The target is a Mut7-C RNAse domain-containing protein from a Nitrososphaeria archaeon.

Target sequence: MNGNRGQRFLVDAMLGNIVSWLRILGYDSEYWDGDDGKLVQKALEEDRIILTKDRELYVYSMRCGVQAVLIDGNNTAQILGALNRKNKISLEFDPENTRCPTCNHLLRRNKGVFRDEWICSNCGKRYWMGRHWKNITRILEEAKKIGRRS

Starting minibinder sequence: QRELIELFKNAFKKLMEEVFDEMDEDTDPEEMKEILQEKIDEKGEEHPEVKPMFEMILKELFAAESKDGIFEVIDRIEKQIAEAMEEAEQQ

Structure prediction before any mutation:
């Protein structure tokens, strides 16, 4: 059942910016901004954990037998840290198991002589370890500190 | 000759770091070429010994018709540098 990152997520619209981060960390994650009943149905059908800030949706999901996490963080590092503290995700980047932040497909690593790149065979986008990556690293380190707090 | 290859390798590596720091996954081919031209011109002026090599690279990059074509040129140049370094070590 589990690949390298077995947990799958369905992310409420209020947390939409987290989808790309979860994908970078290797988690199959989909965005949802539709009807709550259909969200819970999709989560059941696809075996996804619902991530939401909405307490009513959280309670409803649990009553329907779907795993859900109620998120109370205010920024990316806090939210990722909270997920890590709750044992839902690892915050360690795996260069061999990362997903396209745009389309959710696994990225292919192309190891070069001087640099690595990651290529999405579905949408054709290329990624590399540049300025954007330095910011990602900083935020992940912040999240790790938050995840270790009591 | 070994020293020249090493100089070009180091200058090209720094060139690529600077270029990839200025662009992202959505940068179009024309903007990529503008960034590459600016940085290649700078490196050629900083390192006159290898300026002809950078001028050749610029011609190849401008002949590319797509973003994928530009990346293919960069990949080929990196492989050529690696091969030249390997040959120099075997002497």
């Amino acid at each position: 059942m589990n690949g390298n990152r077995g947990q799958r997520f369905l992310v409420d619209a209020m947390l939409g910016n987290i989808v790309s981060w979860l994908r970078i960390l290797g988690y199959d994650s989909e965005y949802w901004d539709g009807d709550d009943g259909k969200l819970v149905q999709k989560a059941l059908e696809e075996d996804r954990i619902i991530l939401t800030k909405d307490r009513e949706l959280y309670v409803y999901s649990m009553r329907c037998g779907v795993q859900a996490v109620l998120i109370d963080g205010n920024n990316t590092a806090q939210i990722l840290g909270a997920l890590n503290r709750k044992n839902k995700i690892s915050l360690e980047f795996d260069p061999e198991n990362t997903r396209c932040p745009t389309c959710n497909h696994l990225l292919r690593r192309n190891k070069g002589v001087f640099r690595d790149e990651w290529i999405c065979s579905n949408c054709g986008k290329r990624y590399w370890m540049g300025r954007h990556w330095k910011n990602i690293t900083r935020i992940l380190e912040e999240a790790k500190k938050i995840g270790r707090r009591s | 000759q070994r020293e020249l290859i090493e100089l070009f390798k180091n200058a090209f590596k720094k060139l690529m770091e600077e270029v990839f720091d200025e662009m992202d996954e959505d940068t179009d081919p024309e903007e990529m070429k503008e960034i590459l031209q600016e940085k290649i011109d700078e490196k050629g002026e900083e390192h006159p010994e290898v300026k002809p090599m950078f001028e050749m690279i610029l011609k190849e990059l401008f002949a590319a018709e797509s973003k994928d074509g530009i990346f293919e040129v960069i990949d080929r140049i990196e492989k050529q540098i690696a091969e030249a370094m390997e040959e120099a070590e075997q002497q």

All structures and binding effects described here are predicted by computation, and none has been measured.

## Step 1: Asp24 and Phe71

Two binder residues change together, Asp24 to Thr and Phe71 to His. Asp24, in a loop, only grazes the target's Trp128, while Phe71, on helix 4, rests against the target's Arg126. With this pair, the binder ends up binding worse in the prediction, and the starting design remains the incumbent. The variant cannot be placed reliably on the target, so we have no new contacts to read and cannot apportion the loss.

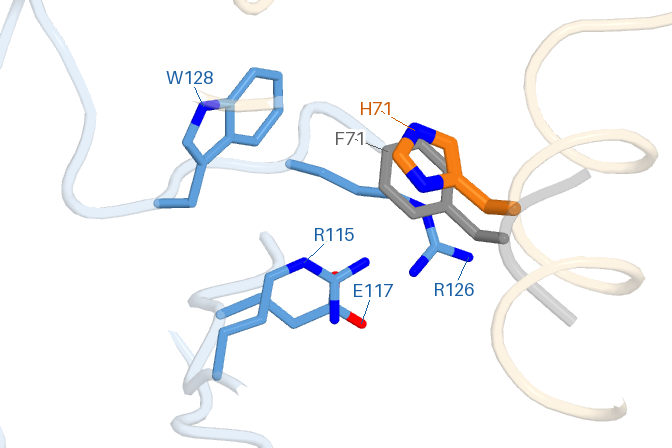
Phe71 to His near the target's Arg115, Glu117, Arg126 and Trp128, with the old side chain gray, the new one orange and target residues blue. The close-ups each come from a single predicted structure, whose polar contacts are dashed; the text follows the consensus of the predictions, so the two can differ.

## Step 2: Ile74

Ile74 to Arg alters a helix 4 residue that just brushes the target's Arg115. The resulting binder is predicted to be far looser than the incumbent and is dropped. Its position on the target is uncertain, but putting a positive charge beside an arginine is plausibly costly, as is giving up a hydrophobic side chain.

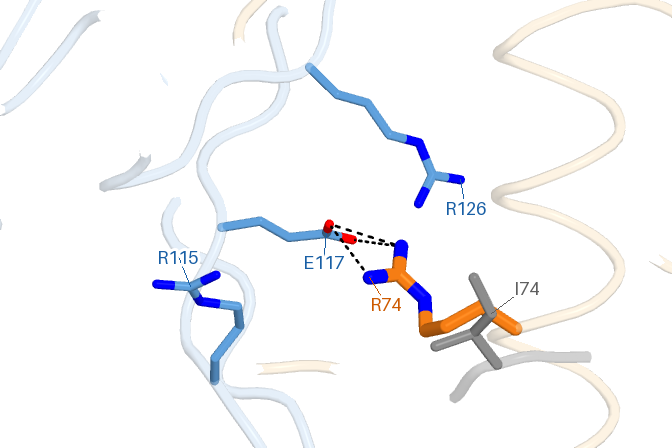
Ile74 to Arg, with the target's Arg115, Glu117 and Arg126.

## Step 3: Ile74 again

Ile74 to Val trims one carbon from the same side chain at the edge of the target's Arg115. Here predicted binding gets worse, though less drastically than with arginine, and Ile74 stays. Again no dependable pose emerges. So marginal a contact hardly explains the sensitivity, and I suspect the isoleucine helps hold the binder's own helices in place.

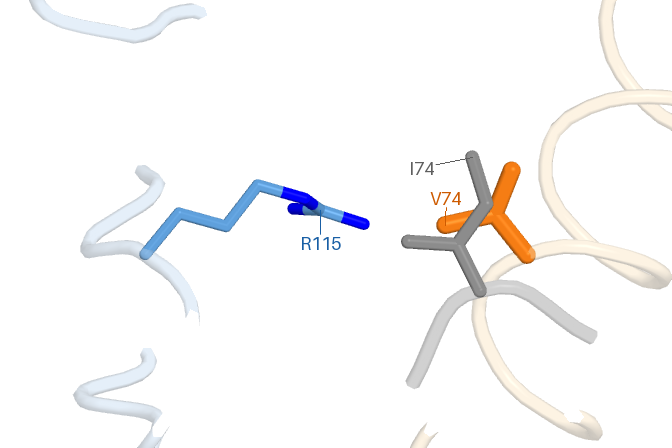
Ile74 to Val beside the target's Arg115.

## Step 4: Phe20

Next is Phe20 to Ser, on helix 1. The binder's ring lies against the target's Arg115 and Trp128, and its backbone hydrogen-bonds to Trp128. The predicted outcome is a large loss of affinity, so the incumbent stands. No convincing complex is found. Serine could still offer the backbone bond, which suggests that the missing ingredient is the broad nonpolar face of the ring.

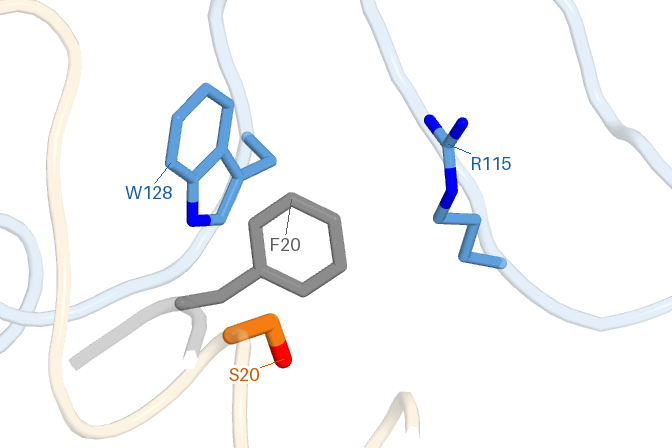
Phe20 to Ser, with the target's Arg115 and Trp128.

## Step 5: Phe12 and Ile74

Phe12 to Ile is paired with Ile74 to Asp. Phe12, on helix 1, meets the target's Phe114, and Ile74 skims its Arg115. Introduced into the binder, the two give a severely compromised predicted affinity, and neither is kept. The binding mode is unresolved. Losing an aromatic partner for Phe114 could be responsible, as could charging a position that seems to prefer a hydrophobe.

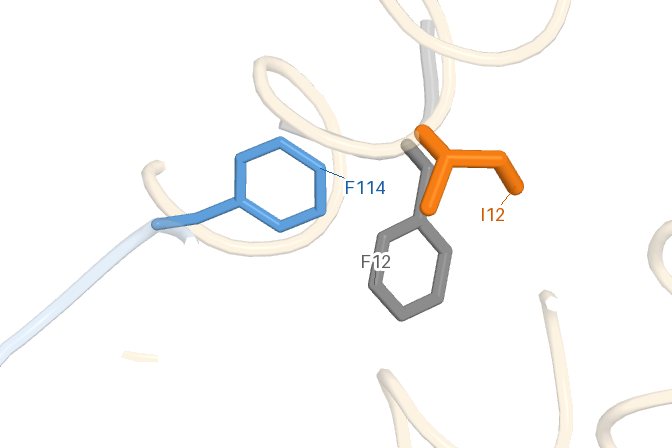
Phe12 to Ile near the target's Phe114, with the variant laid onto the earlier design's pose.

## Step 6: Glu89

Glu89 to Leu lies near the end of helix 4, where the glutamate makes no persistent contact with the target. The binder ends up binding about as well as before in the model, and the incumbent is retained. Leucine finds no lasting partner either, which probably explains the indifference. Elsewhere, the salt bridge from the binder's Asp21 to the target's Lys134 disappears at no evident cost.

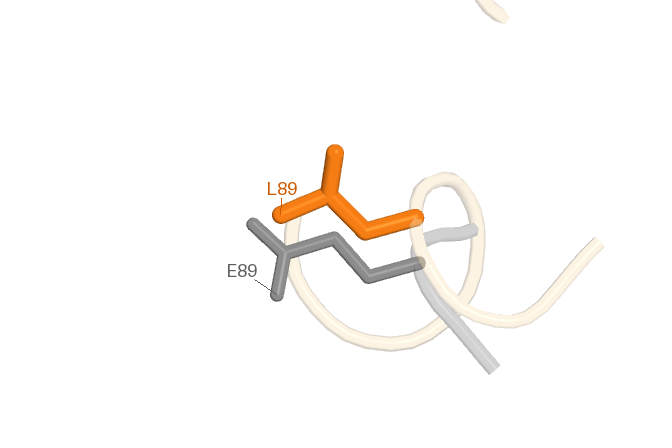
Glu89 to Leu, with no target residue close enough to be drawn.

## Step 7: Met23

Met23 to Gln changes a binder loop residue that leans on the target's Trp128. This makes a much looser predicted binder than the incumbent, and it is set aside. The variant has no trustworthy pose. Glutamine is close to methionine in length, so the likely problem is a polar amide where the indole favors a nonpolar neighbor.

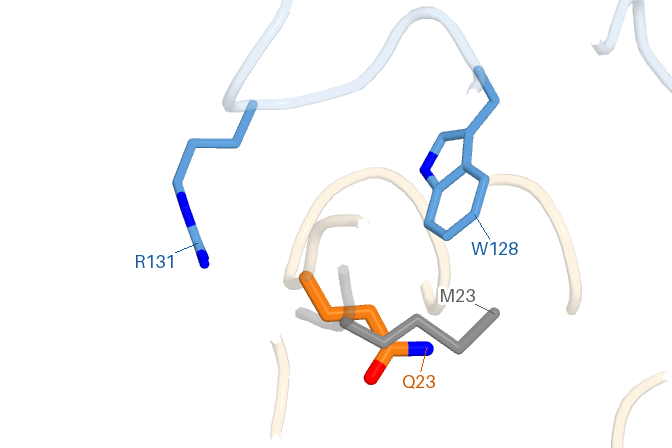
Met23 to Gln, with the target's Trp128 and Arg131.

## Step 8: Glu25 and Phe71

Glu25 to Met comes with Phe71 to Asp. In the binder's loop, Glu25 lies against the target's Tyr127, while Phe71 covers its Arg126. For this combination, computed binding gets much worse, and the incumbent is unchanged. With no reliable pose, either substitution could be at fault. An aspartate might pair with an arginine, but it cannot supply a ring's flat surface.

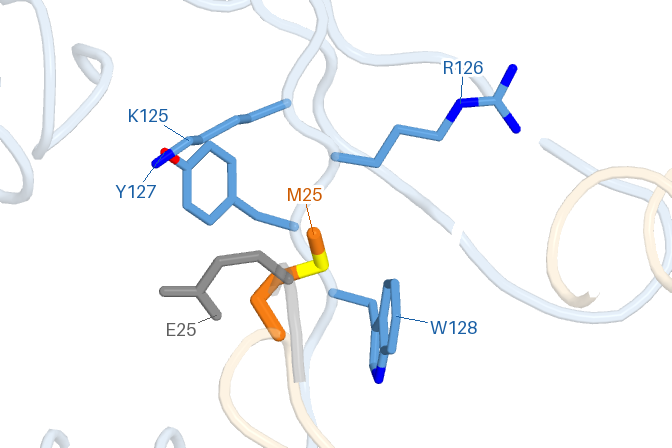
Glu25 to Met, with the target's Lys125, Arg126, Tyr127 and Trp128.

## Step 9: Phe20 and Met23

Phe20 to Leu and Met23 to Tyr alter two binder residues that share the target's Trp128, with Phe20 also reaching its Arg115. The prediction is a steep loss of affinity, and both are discarded. The complex is poorly defined. Both replacements keep considerable nonpolar surface, so this patch may demand a particular shape as well, though the effects cannot be separated.

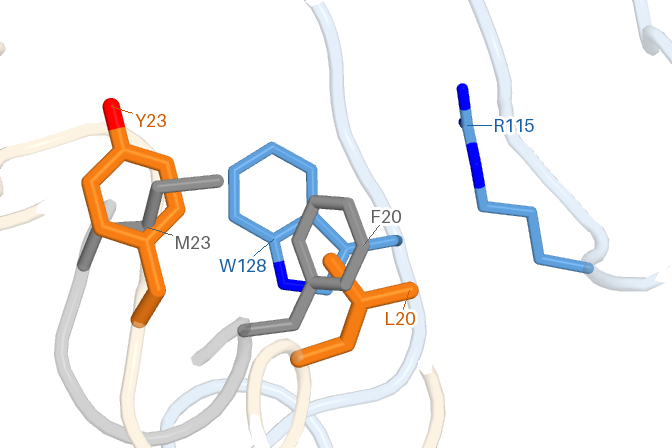
Phe20 to Leu and Met23 to Tyr, with the target's Arg115 and Trp128.

## Step 10: Glu25

Glu25 to Asp shortens the loop side chain lying on the target's Tyr127 while keeping its charge. Predicted affinity is conserved, and the incumbent stays. Aspartate still touches Tyr127. The binder's Met16 and Asp75 pick up the target's Arg115 and Arg126, respectively. Meanwhile, the binder's Asp21 loses its links to the target's Arg131 backbone and Lys134, and its Asp26 loses the bridge to Lys125. Perhaps these changes offset each other, or the exposed polar links are worth little individually.

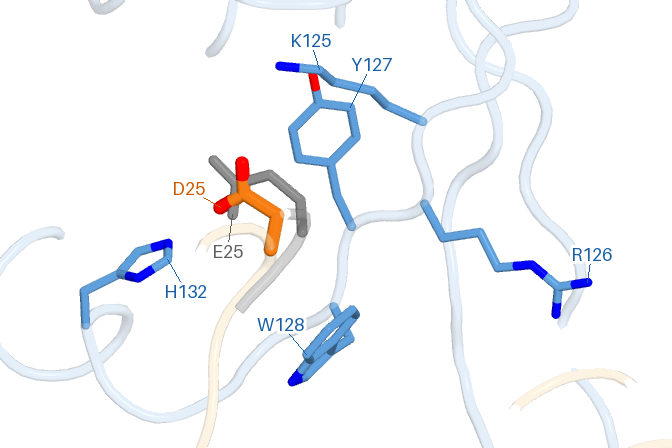
Glu25 to Asp, with the target's Lys125, Arg126, Tyr127, Trp128 and His132.

## Step 11: Asp24 and Ile81

Asp24 to Trp is combined with Ile81 to Met. Asp24 sits at the fringe of the target's Trp128, and Ile81, on helix 4, presses against its Phe114. The binder ends up with far worse predicted binding, so neither goes forward. No clear placement survives. A bulky indole might disturb the loop, or a flexible methionine might fit Phe114 less snugly than branched isoleucine.

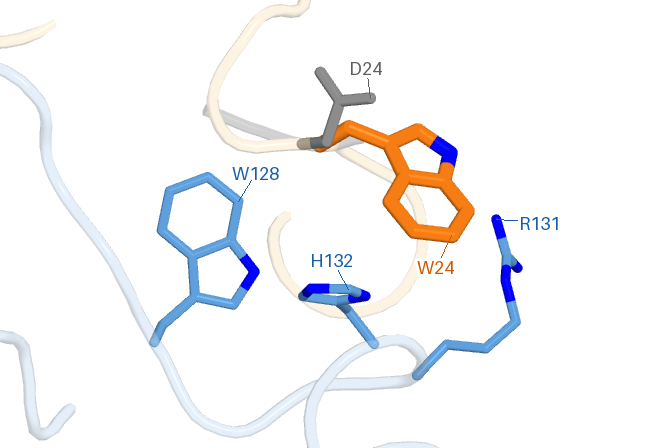
Asp24 to Trp, with the target's Trp128, Arg131 and His132.

## Step 12: Asp68 and Ile81

Asp68 to Ile and Ile81 to Lys both fall on helix 4, where Asp68 forms a salt bridge with the target's Arg126 and Ile81 contacts its Phe114. The variant is computed to be a far looser binder than the incumbent and is rejected. Its pose is indeterminate. Removing an ion pair and bringing a charge to a hydrophobic contact could each contribute.

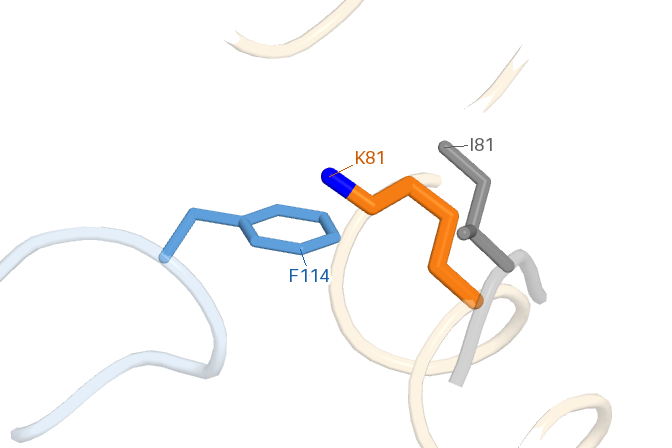
Ile81 to Lys near the target's Phe114, with the variant laid onto the earlier design's pose.

## Step 13: Glu78

Glu78 to Gln neutralizes a helix 4 residue that both touches the target's Phe114 and forms a salt bridge with its Arg115. Modelled binding gets worse, and the glutamate stays. Glutamine keeps the Phe114 contact but loses the bridge, and the binder shifts. Its Asp21 leaves the target's Arg131 and Lys134 to pair with Arg115, and its Asp26 releases Lys125. New backbone hydrogen bonds join the binder's Glu17 and Glu22 to the target's Arg115 and Arg131, respectively, apparently without compensating. Since the side chain's size hardly changes, the charge probably helps set the binder's position.

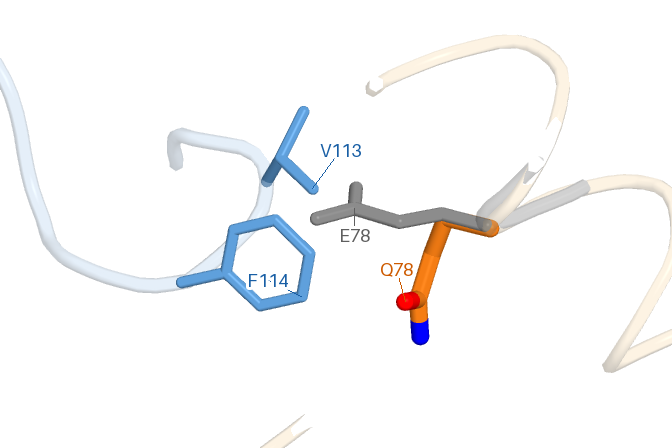
Glu78 to Gln near the target's Val113 and Phe114, with the old binder laid onto the new pose.

## Step 14: Phe12

Phe12 to Tyr adds a hydroxyl to the helix 1 ring that meets the target's Phe114. The predicted outcome is a gain of affinity, and this variant becomes the incumbent. Tyrosine keeps the aromatic contact, while the binder's Asp68 and Asp75 lose their salt bridges to the target's Arg126 and Arg115, respectively. The contacts do not explain the gain, although the hydroxyl may suit a partly exposed site.

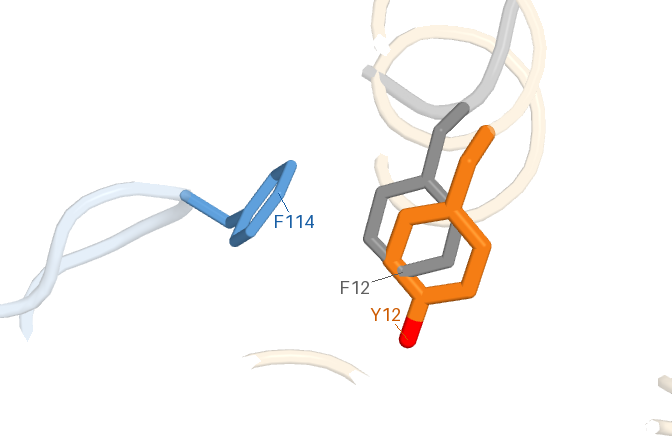
Phe12 to Tyr beside the target's Phe114.

## Step 15: Phe71

Phe71 to His now comes alone, on the Tyr12 background, where the binder's ring touches both Arg126 and Trp128 of the target. It leaves predicted affinity essentially intact, and the incumbent keeps Phe71. Histidine holds both contacts, so a smaller flat ring seems sufficient. That casts suspicion on Asp24 to Thr in step 1, though the background differed there.

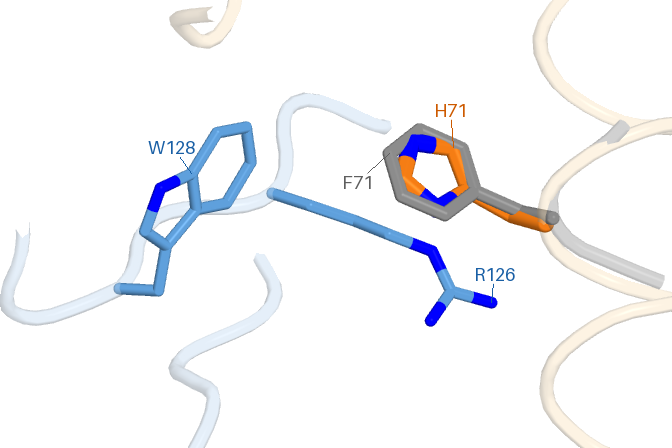
Phe71 to His, with the target's Arg126 and Trp128.

## Step 16: Glu25

Glu25 to Pro puts a rigid ring at the loop position that contacts the target's Tyr127. The binder ends up binding better in the prediction, and Pro25 joins Tyr12 in the new incumbent. Proline touches the target's Trp128 as well as Tyr127, and the binder's Asp21 gains a salt bridge to the target's Arg131. Proline often sits well against aromatic faces and may also steady the loop, neither of which the aspartate in step 10 would do as well.

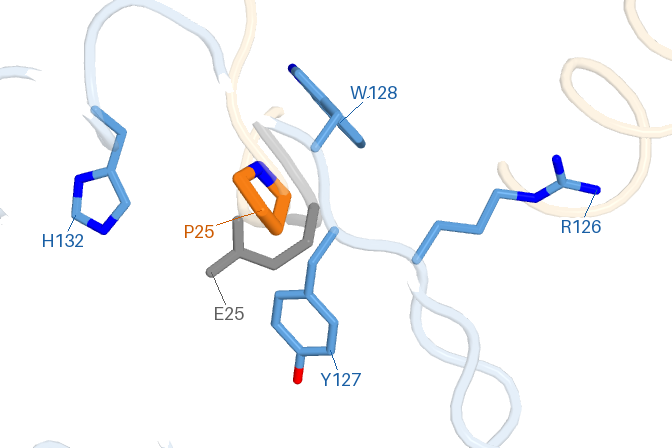
Glu25 to Pro, with the target's Arg126, Tyr127, Trp128 and His132.

## Step 17: Lys9 and Met16

Lys9 to Tyr and Met16 to Ser are both on helix 1. Lys9 lies along the target's Phe114, and Met16 makes only glancing contact with its Arg115. The resulting binder is predicted to be tighter than the incumbent, and both substitutions are kept. Tyr9 spans the target's Val113 and Phe114, while Ser16 lightly brushes Phe114 and Arg115. The binder's Asp24 and Pro25 now reach the target's His132, and its Ala82 regains contact with Val113. Fuller coverage of the hydrophobic loop is a plausible reason, but neither substitution can be credited alone.

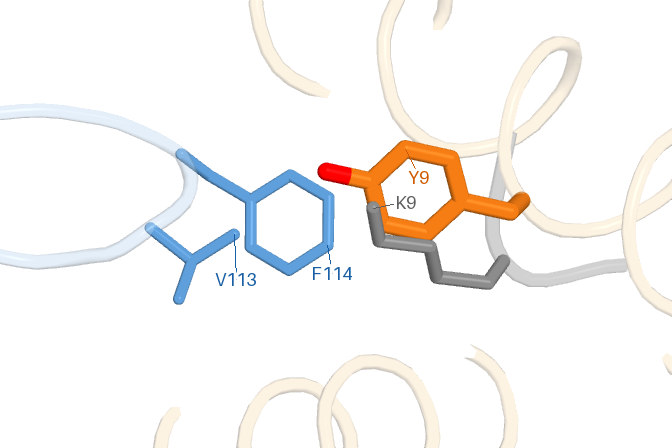
Lys9 to Tyr, with the target's Val113 and Phe114.

## The resulting design

The best design overall carries Lys9 to Tyr, Phe12 to Tyr, Met16 to Ser and Glu25 to Pro. It is predicted to bind far better than the starting design, with a confidently modelled interface.

Final sequence: QRELIELFYNAYKKLSEEVFDEMDPDTDPEEMKEILQEKIDEKGEEHPEVKPMFEMILKELFAAESKDGIFEVIDRIEKQIAEAMEEAEQQ

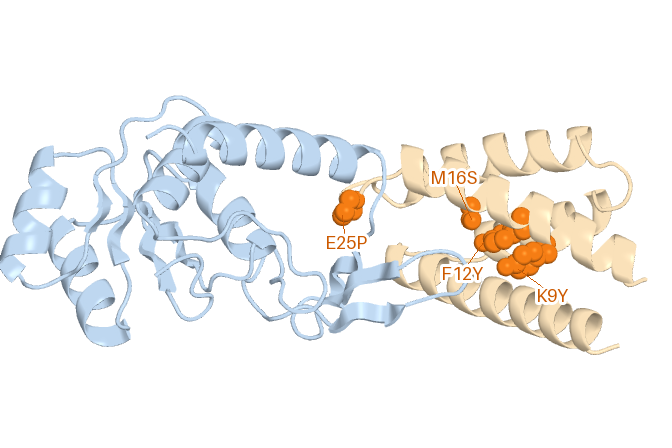
The whole final complex, with the target pale blue, the binder pale orange and the side chains that differ from the start as orange spheres.

## What the target wants

The predictions favor close nonpolar coverage of two target loop patches. Around Val113 and Phe114, the binder supplies aromatic Tyr9 and Tyr12, supported by Lys13, Ile81 and Ala82. Around Trp128, it supplies the ring and backbone hydrogen bond of Phe20, a nonpolar Met23, and a Pro25 that also reaches the target's Tyr127 and His132. Binder position 71 accepts either Phe or His against the target's Arg126 and Trp128.

The target's basic residues are met by binder acids, with the clearest support for Glu78 opposite Arg115. The bridges from the binder's Asp21, Asp26 and Asp75 come and go without a consistent predicted penalty.

The predictions argue against small or polar replacements for the binder's Phe20 and Met23, against neutralizing Glu78, and against shortening Ile74 or making it basic. Asp24 and Ile81 are also best left alone, though the evidence there comes only from paired substitutions.